The target is arsenate reductase from Actinomycetota, possibly a single domain of it.

Target sequence: MGIEVDVVLYMKEPPDGELLTRIIKGLEDPVEDLVRKDSKFKKMELVADDYVGNIKAVVELLSNQKALLQRPLVVKGKIDGSGSLKAIIGRPKDRIVDFIKS

Starting binder, a nanobody numbered sequentially along its chain: QVQLQESGGGLVQAGGSLRLSCAASGSTFINFLTGWYRQAPGKQRELLASILIDGYTDYADSVKDRFTISRDNAKNTVYLQINSLKPEDTAVYYCNSLFRSRGGRFYEYWGQGTQVTVSS

Predicted starting complex, target first:
Amino acid sequence: MGIEVDVVLYMKEPPDGELLTRIIKGLEDPVEDLVRKDSKFKKMELVADDYVGNIKAVVELLSNQKALLQRPLVVKGKIDGSGSLKAIIGRPKDRIVDFIKS
Amino acid sequence: QVQLQESGGGLVQAGGSLRLSCAASGSTFINFLTGWYRQAPGKQRELLASILIDGYTDYADSVKDRFTISRDNAKNTVYLQINSLKPEDTAVYYCNSLFRSRGGRFYEYWGQGTQVTVSS
């Protein structure tokens, strides 16, 4: 028995700012988790606490530094429509499976 | 319609290695996500490693330095290389794949399992 659901996967770059904001509104994870805190983040001398709960700061950062997107970002819904979207950071695998089934 | 078949298990001495295979047959669907699991008697099944359609991999902390997941799309096969095996790795190993049809429907399949037994 198959499950019909619209799913989009973001791996390399986030979508642009308006779509990213729509995605964040339905994200089941804290918004700051969308920002990778890797060596690039540290070299830019960014401060992780500046992004905690801060949708505007996260969208601005990822619009300018697209490679800092935490991946995989898994989105349910029609991204080319006007309806609400749901999203998770897709780790581990069982989280993706549960999300698709929900 | 899709069938998953694990192979490559067996009896191996501690410190040894095995390469497990999860071969898919009977499908024109896209393999979106595959995971390898194991289950020892009396224990809950646990996720060990996963690989997404684009090749992104993820590992459980307990195995990330010893196990490697990979895929060969031409053969519709996902592999798990399991190294530095310990008696506590003894379990039935299962693959699970989430396939996506052209209509966008998702279908989940489990293999039947392959036994790995690690002797001390």

All structures and binding outcomes here are computed predictions, with no measured affinities behind them.

Is complex formation with the target favoured or disfavoured by L to Y at position 52, in the binder's CDR2?

Result: Strongly disfavoured, the prediction says. L52 packs against the target's M11 and P72. Tyrosine keeps both, reaches I96 and hydrogen bonds to the backbone of G90. These gains do not explain the decline, though the rigid ring may fit less comfortably than leucine. The starting design stays.

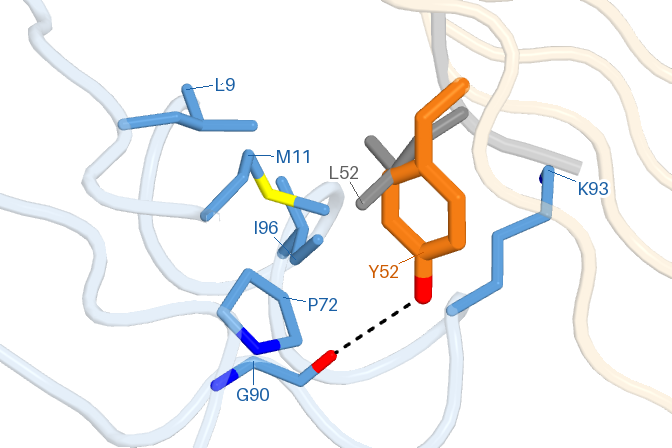
L to Y at position 52 near target M11, P72, G90 and I96, with the old side chain gray, the new one orange and target residues blue. Throughout, dashed lines are the polar contacts of just the one model drawn; some don't hold up in repeat predictions, and the text doesn't count them.

How would you describe the impact on binding of Y to E at position 56 (CDR2) with F to V at position 106 (CDR3)?

Result: Very negative, according to the prediction. Y56 lies against the target's M11, P72 and R91 and hydrogen bonds to R91, while F106 covers V5, V7 and I100. The mutant has no reliable modelled placement and is dropped. Losing either aromatic surface could be responsible.

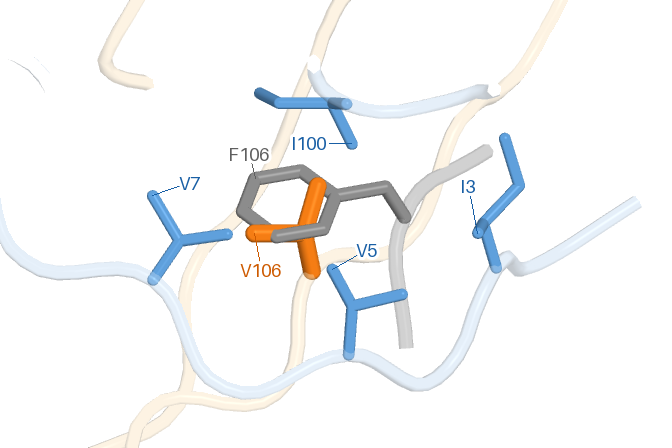
F to V at position 106, with target I3, V5, V7 and I100.

Consider G to D at position 35, in CDR1. Does it raise, lower, or preserve binding to the target?

Result: It lowers predicted binding sharply. G35 only grazes the target's K93, and with aspartate the complex cannot be modelled with confidence. An acid near a lysine sounds attractive, but there may be no room for it. Glycine stays.

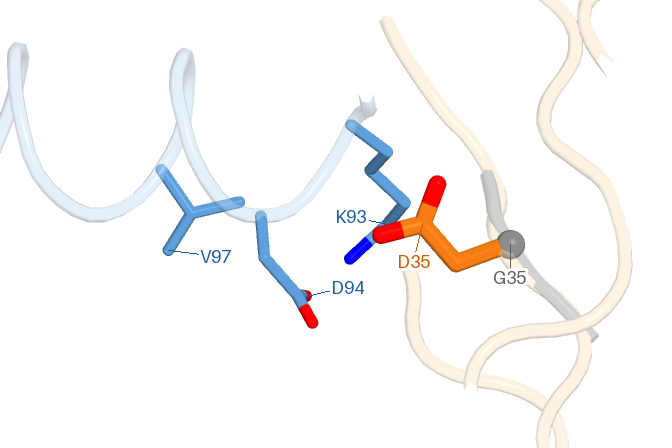
G to D at position 35, overlaid on the earlier pose beside target K93, D94 and V97.

Is complex formation favoured or disfavoured by T to N at position 28 with F to W at position 32, both in CDR1?

Result: Favoured, as modelled. Position 28 has no consistent target contact before or after. F32 packs on the target's L9, whereas W32 spreads across V7, L9, I96 and I100, although the binder's L52 loses M11. The larger ring plausibly covers this hydrophobic patch better, but this pair alone cannot assign credit. Both mutations enter the best design so far.

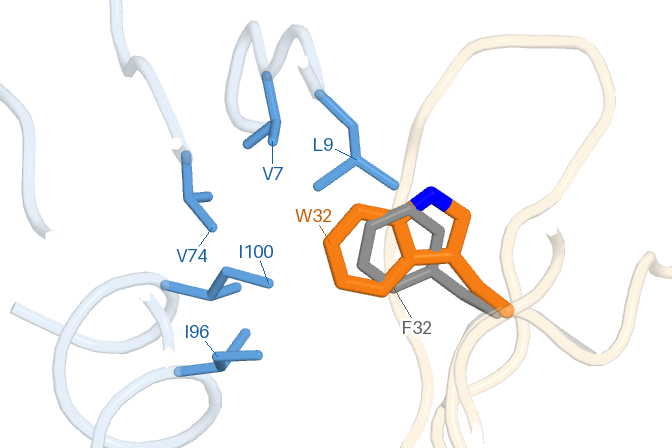
F to W at position 32, with target V7, L9, I96 and I100.

How would you describe the impact of Y to W at position 56, in CDR2?

Result: Positive for predicted binding. Tyrosine rests on the target's M11, R71 and P72 and hydrogen bonds to R91. Tryptophan keeps that packing and lies against R91 instead, while the binder's L52 leaves I96. A broad ring against proline, methionine and the arginines seems to outweigh the hydrogen bond. W56 is carried forward.

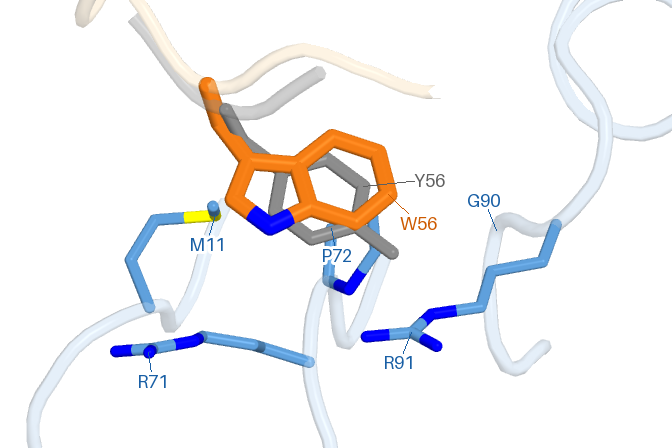
Y to W at position 56, with target M11, R71, P72 and R91.

Consider L to I at position 52 (CDR2) with L to V at position 98 (CDR3). Do they raise, lower, or preserve binding?

Result: They lower it greatly in the prediction. I52 keeps the target's P72 but loses M11. L98 brushes I100, and V98 brushes V97 too. The binder's R105 also loses its packing on I3 and E4 and its salt bridge to E4. Branching close to the backbone may disturb the fit at either position, and both leucines stay.

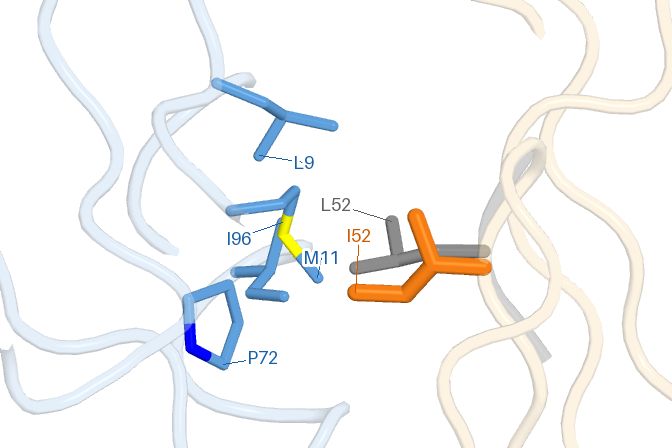
L to I at position 52, with target L9, M11, P72 and I96.

Is complex formation favoured or disfavoured by W to Y at position 32, in CDR1?

Result: Heavily disfavoured, by prediction. Tyrosine holds only the target's L9, giving up V7, I96 and I100, and a new contact between the binder's L52 and L9 does not compensate. Phenylalanine had the same short reach, which suggests that tryptophan's breadth drove the earlier gain. W32 stays.

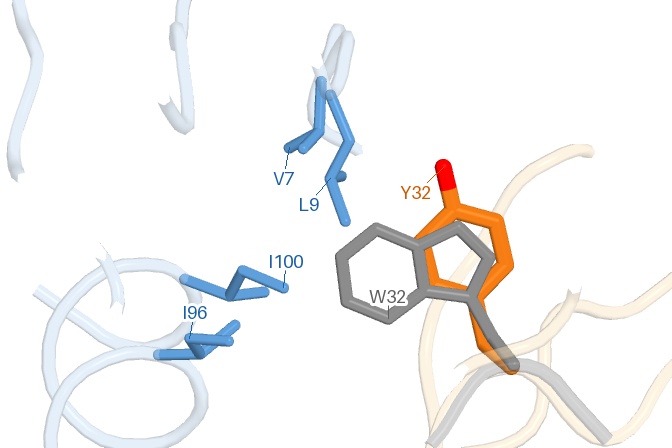
W to Y at position 32, with target V7, L9, I96 and I100.

How would you describe the impact of L to V at position 33 (CDR1) with F to D at position 106 (CDR3)?

Result: Strongly negative for modelled binding. V33 still packs on the target's K93 and I96. D106 loses the packing on V5, V7 and I100, trades a backbone hydrogen bond with I3 for one with V5, and bonds to the backbone of L9. The binder shifts, its D54 gaining a salt bridge to R71 while W32 loses V7 and I96. A charge on a hydrophobic patch is the likelier cause, though it is not tested alone. Neither mutation is kept.

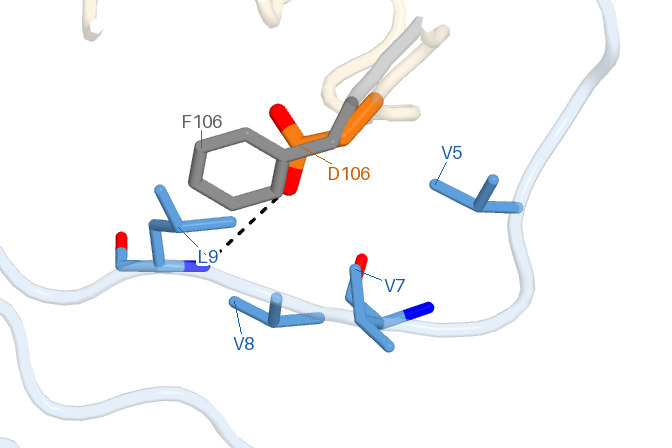
F to D at position 106 near target V5, V7 and L9, with the old binder overlaid on the new pose.

Consider N to M at position 96, in the binder's CDR3. Does it raise, lower, or preserve binding?

Result: It lowers computed binding steeply. N96 hydrogen bonds to the target's K93, and the methionine mutant has no dependable pose. A longer, nonpolar side chain probably leaves the lysine's charged tip short of a partner. N96 stays.

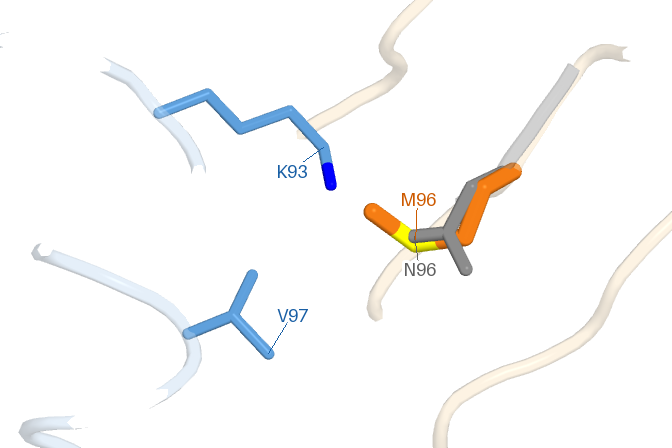
N to M at position 96, overlaid on the earlier pose beside target K93 and V97.

Is complex formation favoured or disfavoured by T to S at position 34, in CDR1?

Result: Favoured, the prediction says. Threonine and serine both make only glancing contact with the target's K93, so the contacts do not explain the gain. Removing a methyl group may help the loop settle. S34 joins the best design so far.

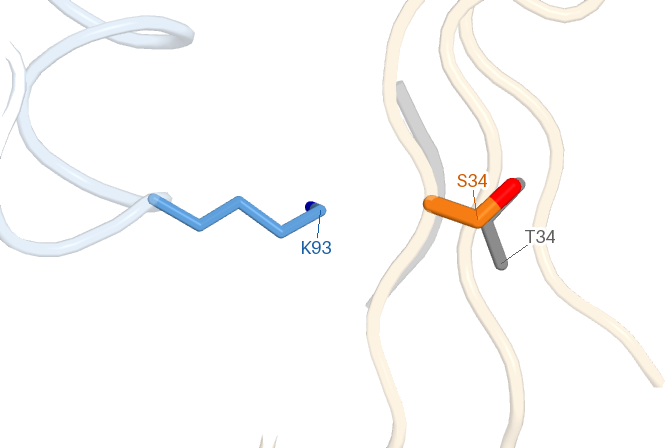
T to S at position 34, with target K93.

How would you describe the impact of R to F at position 100 with R to L at position 105, both in CDR3?

Result: Severely negative for predicted binding. R100 hydrogen bonds to the backbone of the target's V7. R105 bonds to the backbone of G2, packs on I3 and E4, and forms a salt bridge with E4. Neither replacement side chain can make such polar links, which may be why no trustworthy complex emerges. Both arginines stay.

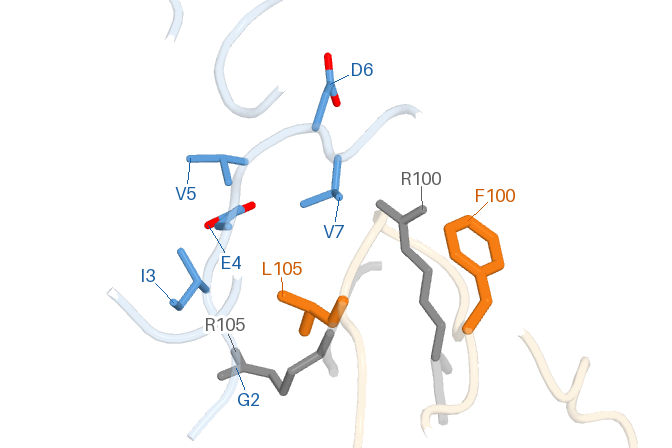
R to F at position 100 and R to L at position 105, with target G2, I3, E4 and V7.

Consider L to I at position 33 (CDR1) with W to F at position 56 (CDR2). Do they raise, lower, or preserve binding?

Result: They lower predicted binding by a wide margin. I33 keeps the target's K93 and I96, and F56 keeps M11, R71, P72 and R91. Elsewhere, the binder's L52 gains I96, but W32 loses I96 and I100, and Y37 stops packing on K93. These conservative swaps may unsettle their neighbours, though their effects cannot be separated. Both are dropped.

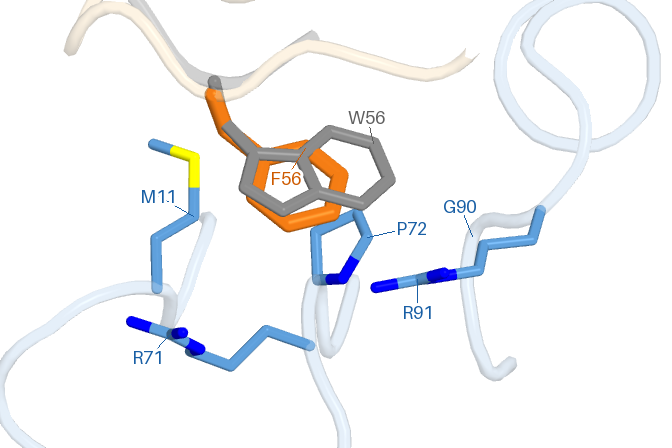
W to F at position 56, with target M11, R71, P72 and R91.

Is complex formation favoured or disfavoured by W to Y at position 32 (CDR1) with L to W at position 52 (CDR2)?

Result: Strongly disfavoured, as computed. W32 covers the target's V7, L9, I96 and I100, and L52 covers M11 and P72, but the mutant cannot be placed reliably. Y32 is already costly alone, so W52 evidently fails to rescue it. Neither is kept.

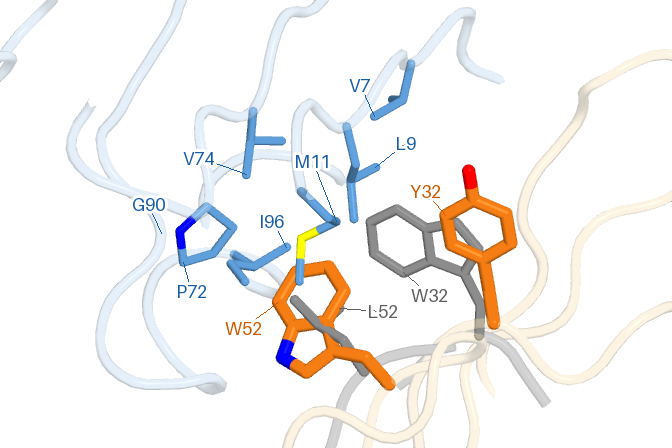
W to Y at position 32 and L to W at position 52, with target V7, L9, M11, P72 and I96.

How would you describe the impact of G to V at position 104 with E to S at position 108, both in CDR3?

Result: Very negative, the prediction indicates. G104 skims the target's I3 and V5, and E108 forms a salt bridge with K101. The mutant's placement is uncertain. Valine may hinder a turn that glycine permits, and serine lacks the charge for the bridge, so either could matter. Both are dropped.

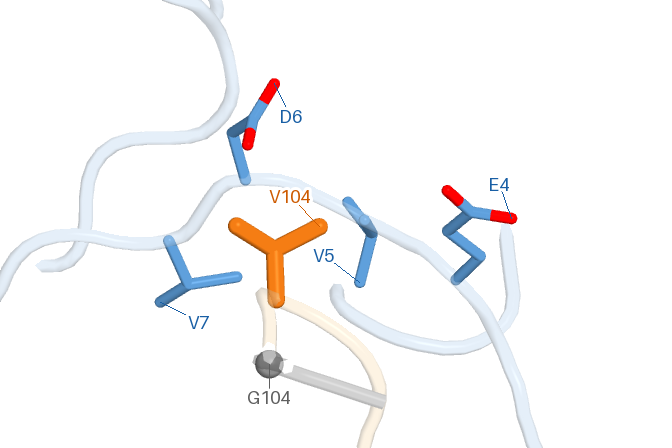
G to V at position 104, overlaid on the earlier pose beside target E4, V5, D6 and V7.

Consider L to G at position 98, in CDR3. Does it raise, lower, or preserve binding?

Result: It lowers predicted binding drastically. L98 makes only light contact with the target's I100, yet glycine leaves no convincing pose. Leucine may brace the binder's own loop, which would also fit the decline of the valine-containing mutant. L98 stays.

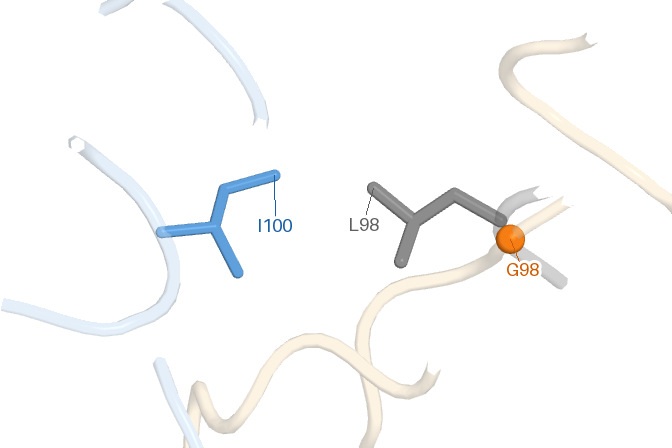
L to G at position 98, with target I100.

Is complex formation favoured or disfavoured by S to D at position 101, in CDR3?

Result: Neither; predicted formation is about the same. Neither serine nor aspartate contacts the target consistently, so the charge probably faces solvent. The best design so far keeps S101.

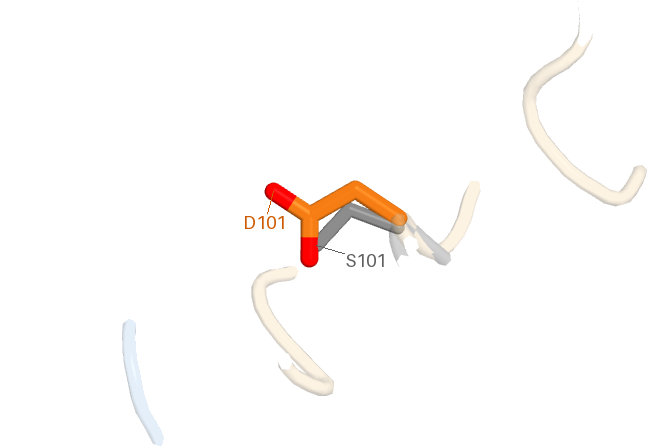
S to D at position 101, with no target residue close enough to draw.

How would you describe the impact of L to F at position 52 with I to F at position 53, both in CDR2?

Result: Negative for modelled binding. F52 adds the target's L9 and I96 to M11 and P72, and position 53 goes from grazing L9 to packing on it. However, the binder's Y37 and N96 lose their packing on K93, and D54 loses M11. The added bulk may displace better contacts. Neither mutation is kept.

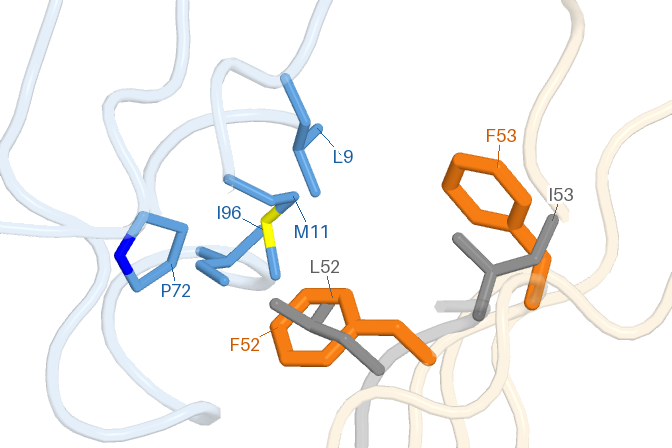
L to F at position 52 and I to F at position 53, with target L9, M11, P72 and I96.

Consider S to K at position 34 (CDR1) with R to T at position 100 (CDR3). Do they raise, lower, or preserve binding?

Result: They lower it substantially in the prediction. K34, like serine, only grazes the target's K93, while T100 loses the hydrogen bond to V7's backbone. The binder's D58 gains a salt bridge to R91 and L98 packs on K93, but W32 loses I100, L33 loses I96, and Y37 loses its packing on K93. Crowding at 34 or the missing arginine could be responsible. Both are dropped.

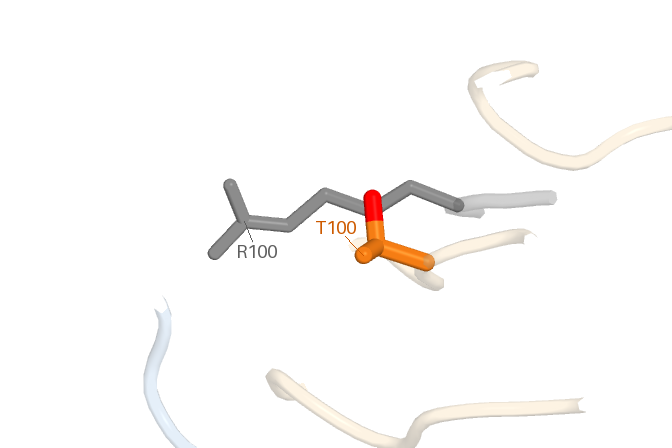
R to T at position 100, with the old binder overlaid on the new pose and no target residue close enough to draw.

Is complex formation favoured or disfavoured by S to A at position 50, in CDR2?

Result: Neither; the prediction hardly changes. Alanine rests against the target's K93 as serine does, although the binder's Y37 and N96 no longer pack on it. The hydroxyl appears dispensable, but with no gain, S50 stays.

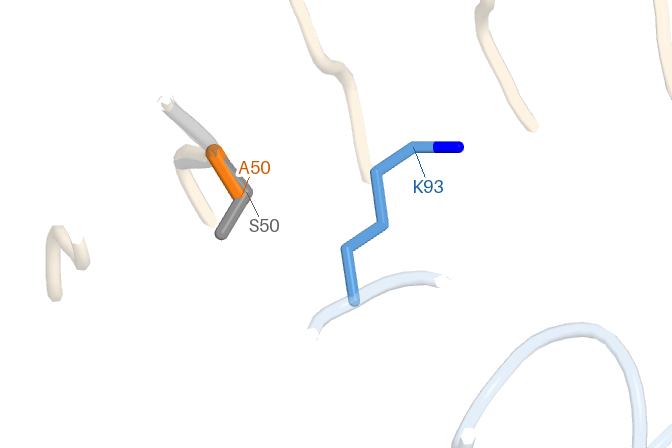
S to A at position 50, with target K93.

The best design overall carries T to N at position 28, F to W at position 32, T to S at position 34 and Y to W at position 56. It is predicted to bind far better than the start, through a confidently modelled interface.

Final sequence: QVQLQESGGGLVQAGGSLRLSCAASGSNFINWLSGWYRQAPGKQRELLASILIDGWTDYADSVKDRFTISRDNAKNTVYLQINSLKPEDTAVYYCNSLFRSRGGRFYEYWGQGTQVTVSS

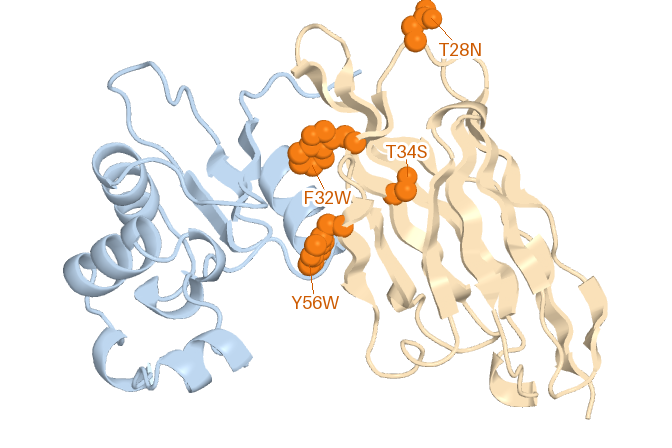
The whole final complex, with the target pale blue, the binder pale orange and the side chains that differ from the start as orange spheres.

The predictions favour broad aromatic side chains on this target's nonpolar patches: the binder's W32 over V7, L9, I96 and I100, and W56 over M11, R71, P72 and R91. F106 covers the target's V5, V7 and I100, though it is only tested in pairs. Leucine fares best at binder positions 52 and 98.

Around the target's K93, the predictions favour a polar N96 with small residues at 34, 35 and 50. The binder's L33 and framework L47 also pack there, and framework Y37 hydrogen bonds to K93 and D94. The charged CDR3 links appear worth keeping, again on paired evidence: R100 to the backbone of the target's V7, R105 to G2 and E4, and E108 to K101.

The predictions argue against smaller rings at 32, aromatics at 52, aspartate at 35, methionine at 96 and glycine at 98. Extra contacts at one position are no guarantee of better predicted binding, and a residue that scarcely meets the target can still matter greatly.